The target is large ribosomal subunit protein bL21 from Rhizobium etli.

Target sequence: MFAVIKTGGKQYRVAANDVLTIEKLEASAGDSIEFTEVLVIGEGADAAIGAPFVAGASVKAEVVDQTRGKKVIAFKKRRRQNSKRSRGHRQHHTVVRITDIVAAK

Starting minibinder sequence: GLAAVLYYKRELDDLIDDILNNQELYSPDLIRFVNRVRRISNELVSRIRSEKEAEETEDWLKAAINVIRMFKAEDLARRAAAHHQ

A model of the two together, with the target as the first chain:
């Protein structure tokens, strides 16, 4: 069984026991969380497809860690065409383990 | 916005048309799935009334494209494996 969830403006295809790194959520390691914005859930071609979300479906996970993405050393933009920057942003991430995929019922 | 919705709707429709024009390569399950996706996508696009709904529809279209590509690749891989037996 798989699902496609939307969280943090991104989409993830997941199955039970998957470990994935997602956009930061406000939670602590060991917390249980639930994703309710489920776009697709099921197995194979019989998967339920949301319109836009599958009502009553959810994906449960346990927070494994709160991390920062790899720090990109801000290279100093020294000339104008190099000045638009990624300004040394560290993206904060949450690592979760999928514990349960709950089909709509 | 709406421009992105129309872009991804076209991409989705092209992907579905390619599958439907080459049905011998794909499982009947995939054929049924893409027909369902087309119907739902038409409804979602037709009922957009707000920027929020446009954003949600764009996200749905991206997900639909990704899922169909995944199933397409799986069917092609299964066919290739069977051919090598």
């Amino acid at each position: 069984m798989f699902a496609v969830i939307k969280t943090g403006g991104k989409q993830y295809r997941v199955a039970a026991n998957d470990v994935l790194t997602i956009e930061k959520l406000e939670a602590s390691a060991g917390d249980s969380i639930e994703f309710t914005e489920v776009l697709v859930i099921g197995e194979g071609a019989d998967a339920a497809i949301g319109a836009p979300f599958v009502a009553g479906a959810s994906v449960k996970a346990e927070v494994v860690d709160q991390t920062r993405g790899k720090k990109v050393i801000a290279f100093k933009k020294r000339r104008r065409q190099n000045s638009k920057r990624s300004r040394g942003h560290r993206q904060h991430h949450t690592v979760v383990r999928i514990t349960d995929i709950v089909a709509a019922k | 916005g709406l421009a992105a919705v129309l872009y991804y709707k076209r991409e989705l429709d092209d992907l579905i048309d390619d599958i439907l024009n080459n049905q011998e390569l794909y499982s009947p399950d995939l054929i049924r799935f893409v027909n369902r996706v087309r119907r739902i996508s038409n409804e979602l696009v037709s009922r957009i009334r707000s920027e929020k709904e446009a954003e949600e529809t764009e996200d749905w279209l991206k997900a639909a494209i990704n899922v169909i590509r995944m199933f397409k690749a799986e069917d092609l891989a299964r066919r290739a494996a069977a051919h090598h037996q």

All structures and binding outcomes here are computed predictions, not experimental measurements.

## Trial 1: position 62

Substituting K to E at position 62, in binder helix 3, is predicted to leave binding about the same. K62 only grazes target Q11, whereas E62 rests against it, but the closer contact and reversed charge bring no clear net benefit. The starting design remains the parent, the best design so far.

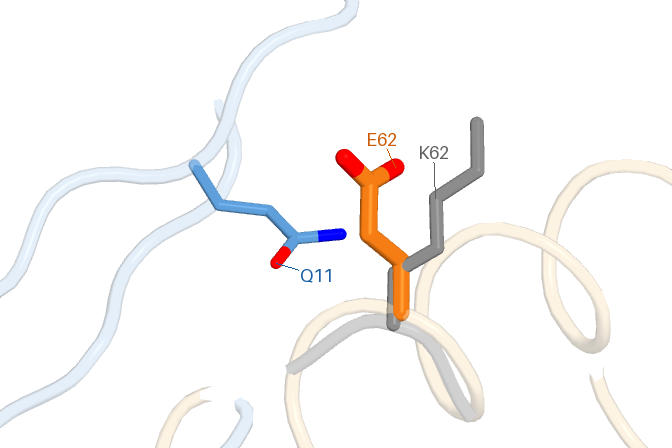
K to E at position 62 near target Q11, with the old side chain gray, the new one orange and target residues blue. Only one of the repeated predictions is pictured each time, with dashes for its possible hydrogen bonds; some don't hold up in repeat predictions, and the text doesn't count them.

## Trial 2: position 29

D to S at position 29, in helix 2, is predicted to improve binding. D29 makes only marginal contact with target A45, while S29 sits against it and hydrogen bonds to target D46. A small, neutral hydroxyl plausibly suits this acidic loop better than another negative charge. Binder R36 loses its hydrogen bond to the target A45 backbone and binder I40 leaves target I49, yet this variant becomes the parent.

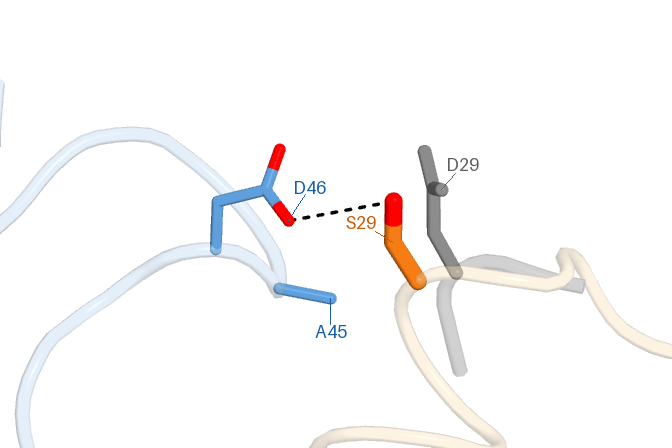
D to S at position 29, with target A45 and D46.

## Trial 3: positions 29 and 40

Together, S to T at position 29 and I to A at position 40 are predicted to impair binding. T29 touches target G44 and A45 but lacks the hydrogen bond to D46, and the short A40, also in helix 2, no longer reaches target A51. Among other shifts, binder R32 loses its salt bridge to target D46. Either substitution could be responsible, and neither is kept.

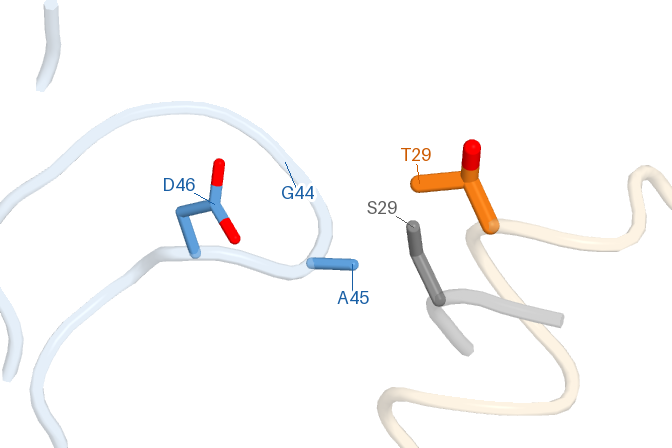
S to T at position 29, with target G44, A45 and D46.

## Trial 4: position 33

F to I at position 33, in helix 2, is predicted to impair binding. The ring of F33 lies against target A45 and I49, while I33 meets D46, probably a poorer partner for a nonpolar side chain. Target D46 also loses its bonds to binder S29 and R32, pairing with R36 instead. The parent keeps F33.

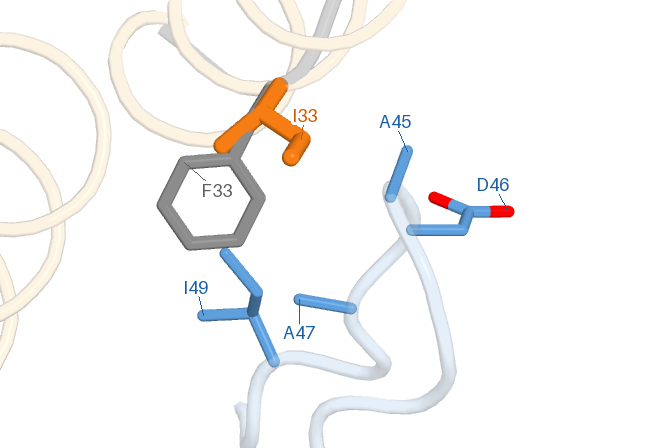
F to I at position 33, with target A45, D46, A47 and I49.

## Trial 5: positions 32 and 59

Combining R to Q at position 32 with D to N at position 59 is predicted to impair binding severely. In the parent, R32 in helix 2 forms a salt bridge with target D46, and D59 in helix 3 forms one with target K6. Neutral amides cannot preserve that charge pairing, which is a likely cause. However, the variant cannot be placed reliably on the target, and the two effects cannot be separated. Both substitutions are dropped.

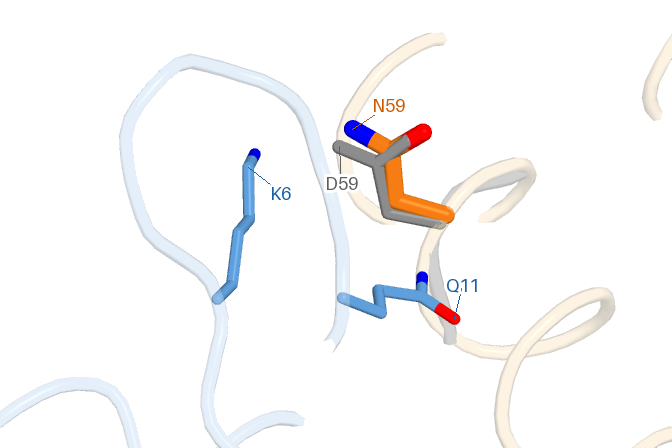
D to N at position 59, with the variant laid onto the parent's pose beside target K6 and Q11.

## Trial 6: position 47

In helix 2, R to F at position 47 is predicted to impair binding. R47 just brushes target A51, and F47 finds no lasting partner. The hydrogen bond from binder S29 to target D46 also disappears. The ring may be left exposed where a charged side chain is better suited. R47 stays.

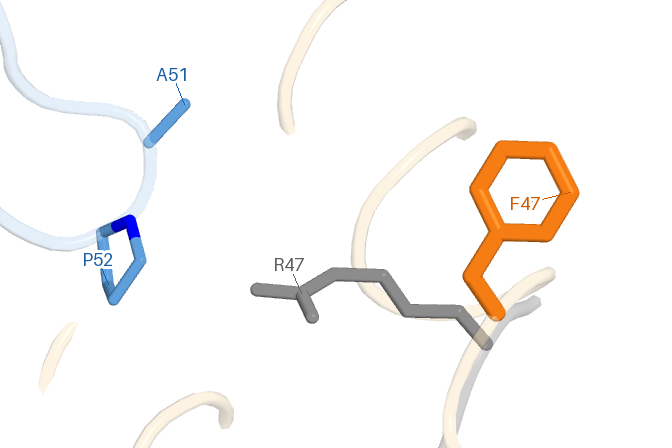
R to F at position 47, with target A51 and P52.

## Trial 7: position 62

The substitution K to I at position 62 is predicted to improve binding. Both side chains only skim target Q11, so that contact does not explain the gain. Further along helix 3, binder V67 now meets target F2, which suggests an indirect effect on how the helix sits against the target's strands. The new parent carries S29 and I62.

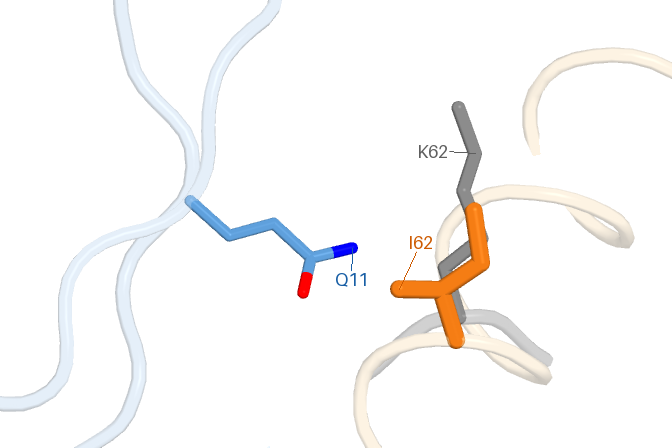
K to I at position 62, with target Q11.

## Trial 8: position 62

I to Q at position 62 is predicted to impair binding. Q62 makes the same faint contact with target Q11, and nothing else shifts at the interface. The contacts offer no explanation, although the position may prefer a nonpolar side chain. I62 is retained.

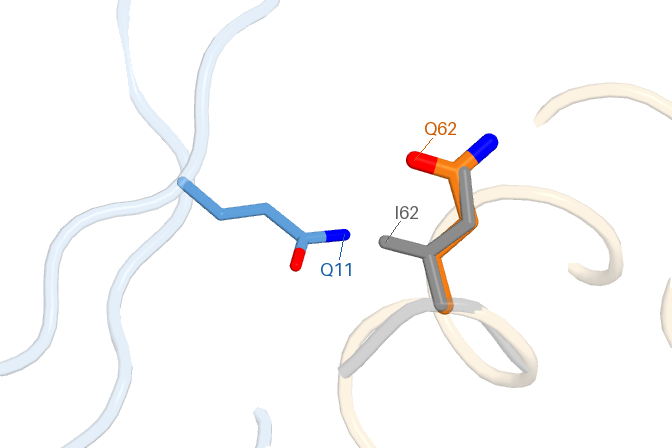
I to Q at position 62, with target Q11.

## Trial 9: position 33

Changing F to S at position 33 is predicted to impair binding greatly. The parent's F33 leans on target I49, a hydrophobic contact that a small polar side chain is unlikely to replace. The variant has no dependable modelled complex, so its contacts are unknown. The parent stands.

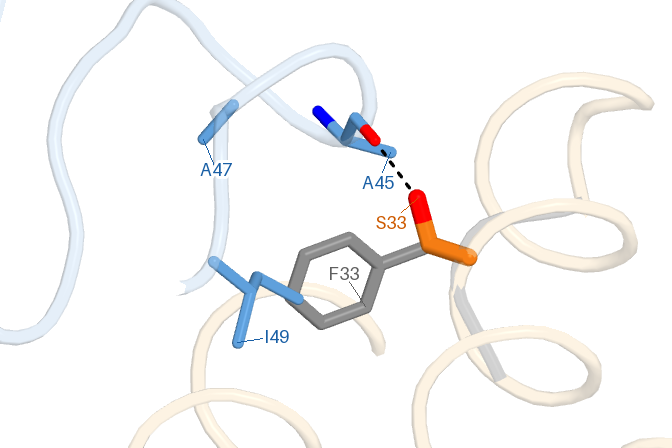
F to S at position 33, with target A45, A47 and I49.

## Trial 10: position 30

L to Y at position 30, in helix 2, is predicted to impair binding strongly. Neither residue does more than graze target A45, but the surroundings rearrange. Binder S29 loses target A45 and D46, and binder V67 loses target F2. New contacts from binder F33 and R36 to target A45, and a salt bridge from binder E74 to target R13, do not compensate. The bulkier ring may shift the binder's seating, and L30 stays.

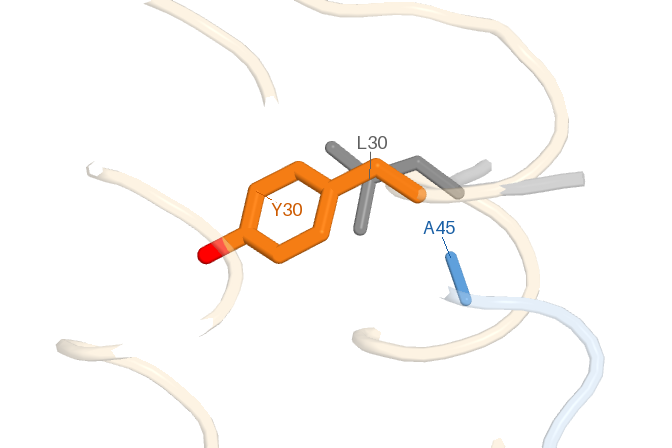
L to Y at position 30, with target A45.

## Trial 11: position 33

On the parent that now carries I62, F to I at position 33 is predicted to impair binding by a wide margin. I33 keeps the contact with target I49, and binder I40 joins it there. However, binder S29 and R32 lose their bonds to target D46, and binder V67 leaves target F2. A branched side chain apparently cannot reproduce the fit of the flat ring, so F33 remains.

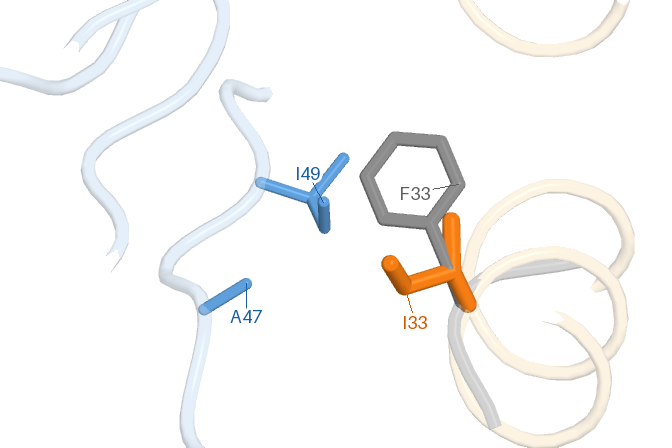
F to I at position 33, with the parent binder laid onto the new pose beside target A47 and I49.

## Trial 12: position 71

In helix 3, F to Y at position 71 is predicted to impair binding severely. Y71 retains the contacts with target F2, G44 and A45 and adds a hydrogen bond to the G44 backbone, while binder S29 loses its bond to target D46. Accommodating the hydroxyl and stripping away its water may cost more than the new bond returns. The parent keeps F71.

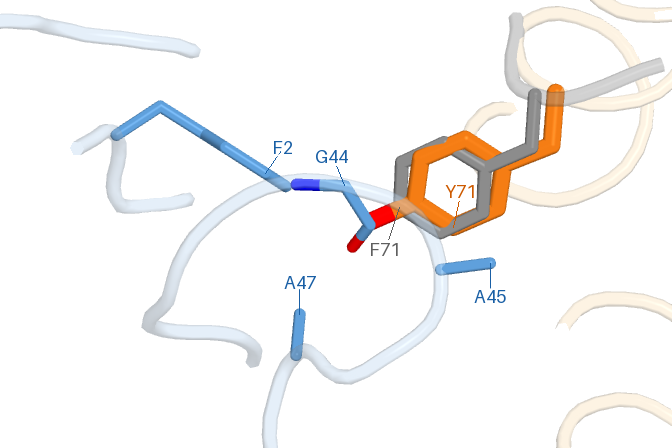
F to Y at position 71, with target F2, G44, A45 and A47.

## Trial 13: position 33

F to M at position 33 is predicted to impair binding greatly. M33 reaches target A45 as well as I49, and binder R36 and I40 gain contacts. Against that, binder S29 and D59 lose hydrogen bonds to target D46 and Q11, respectively, and binder V37 leaves target I49. With I, S and M all faring worse, the position seems to need the ring's shape as well as its hydrophobicity. F33 stays.

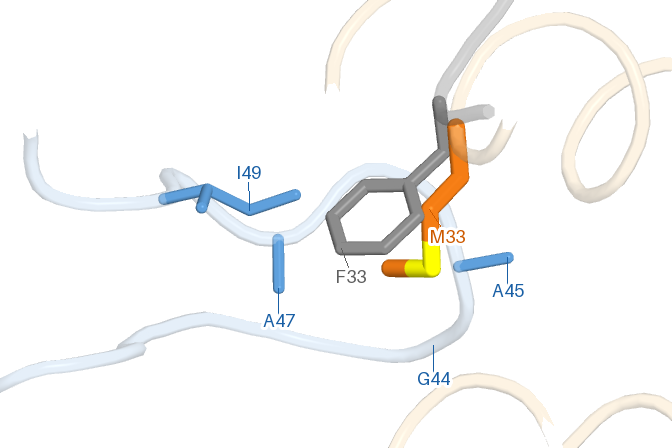
F to M at position 33, with target G44, A45, A47 and I49.

## Trial 14: position 62

Substituting I to S at position 62 is predicted to impair binding strongly. Contact with target Q11 remains marginal, but binder V67 comes away from target F2. This fits an indirect role for I62, perhaps in positioning helix 3, that the polar and charged residues tried here fill less well. The parent is unchanged.

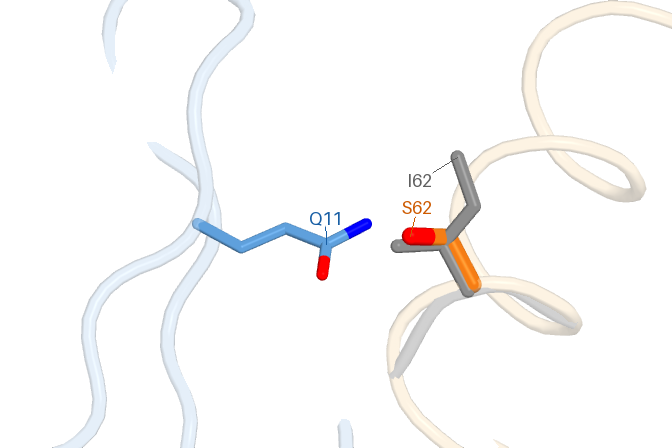
I to S at position 62, with target Q11.

## Trial 15: positions 56 and 62

Pairing E to Y at position 56 with I to Q at position 62 is predicted to impair binding severely. In helix 3, E56 lightly brushes target P52 and F53, whereas Y56 settles against F53. Q62 still hardly reaches target Q11, and binder S29 loses its hydrogen bond to target D46. Q62 alone is unfavorable in trial 8, and the larger drop here suggests that Y56 adds a cost in this combination. Neither is kept.

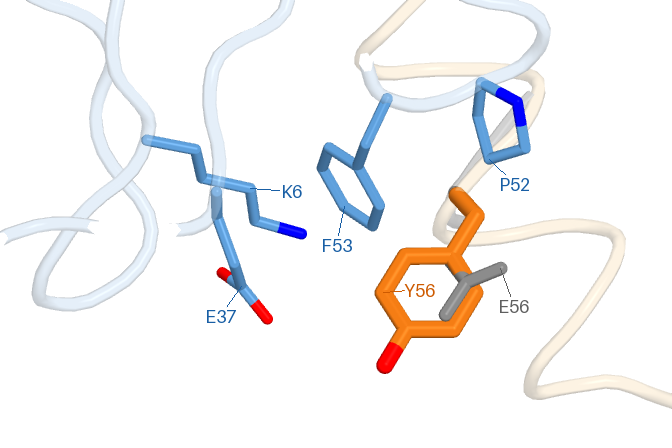
E to Y at position 56, with target K6, E37, P52 and F53.

## Trial 16: positions 37 and 60

Together, V to A at position 37 and W to A at position 60 are predicted to improve binding. In helix 2, A37 keeps only a trace of the contact that V37 makes with target I49. In helix 3, A60 still touches target P52 but gives up the tryptophan's contact with I49 and its hydrogen bond to the G50 backbone.

Meanwhile, binder F33 gains target A45, binder R36 hydrogen bonds to that residue's backbone, and binder I40 gains target I49. Removing bulk may let the target loop settle better against helix 2, outweighing the loss of contacts from binder S29 to target A45 and D46 and from binder M70 to target F2. Neither substitution can be credited alone, and both pass into the new parent.

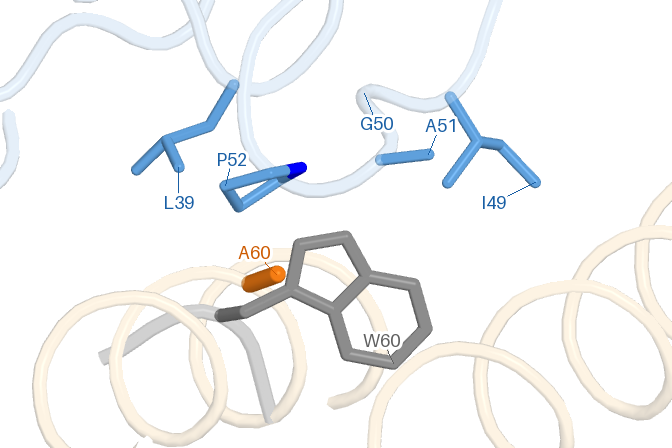
W to A at position 60, with target L39, I49, G50, A51 and P52.

## Trial 17: positions 55 and 59

E to H at position 55 with D to P at position 59, both in helix 3, is predicted to impair binding. E55 and D59 each form a salt bridge with target K6. H55 has no stable target contact, and P59 stays against target K6 and keeps the backbone hydrogen bond to Q11 but loses the salt bridge and the contact with L39. Binder E56 also leaves target P52 and F53. Lost charge pairing and helix distortion by proline are both plausible causes. The pair is dropped.

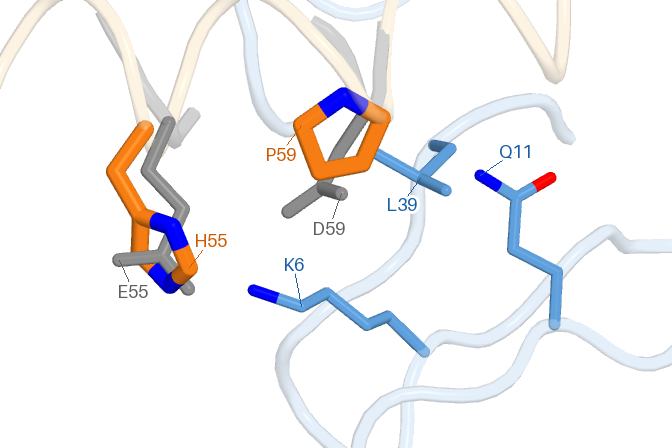
E to H at position 55 and D to P at position 59, with target K6, Q11 and L39.

## Trial 18: position 40

Changing I to F at position 40 is predicted to impair binding greatly. I40 spans target I49 and A51, while F40 touches only I49. The larger, rigid ring probably fits poorly against this stretch of loop. I40 is retained.

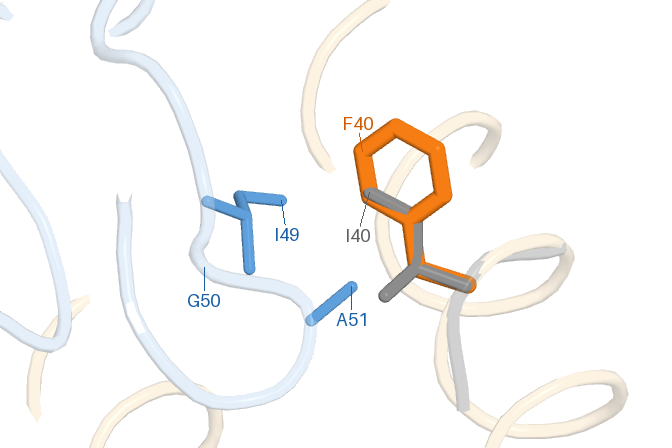
I to F at position 40, with target I49, G50 and A51.

## The resulting design

The best design overall comes from trial 16 and is predicted to bind far better than the start. It carries D to S at position 29, V to A at position 37, W to A at position 60 and K to I at position 62.

Final sequence: GLAAVLYYKRELDDLIDDILNNQELYSPSLIRFVNRARRISNELVSRIRSEKEAEETEDALIAAINVIRMFKAEDLARRAAAHHQ

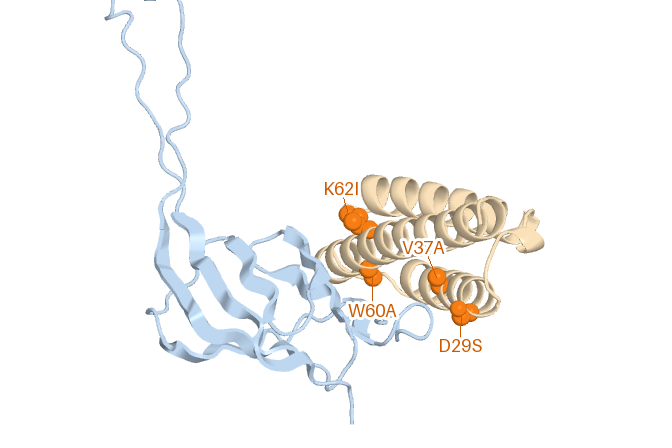
The whole final complex, with the target pale blue, the binder pale orange and side chains that differ from the start as orange spheres.

## What this target wants

Along the target loop from G44 to F53, the predictions favor nonpolar side chains of well-matched size. Binder F33 covers target A45, A47 and I49, binder I40 spans target I49 and A51, and binder L44 meets target A51 and P52. Alanines at binder positions 37 and 60 are favored as a pair. Binder R36 hydrogen bonds to the loop backbone, and binder R32 pairs with target D46. Serine is preferred to aspartate at position 29, although its hydrogen bond is absent from the final model.

Against the target's strands, the predictions favor acidic residues at binder positions 55 and 59, facing target K6. Nonpolar binder A63, V67, M70 and F71 cover the surface formed by target L39, V40, F2 and R13. Isoleucine is the best residue tried at position 62, despite little direct contact.

The predictions disfavor replacing the ring of F33, introducing the aromatic residues tried at positions 30, 40 and 47, adding a hydroxyl to F71, and the paired substitutions that remove salt bridges. An added contact or hydrogen bond does not by itself improve predicted binding, so each substitution is best judged across the whole interface.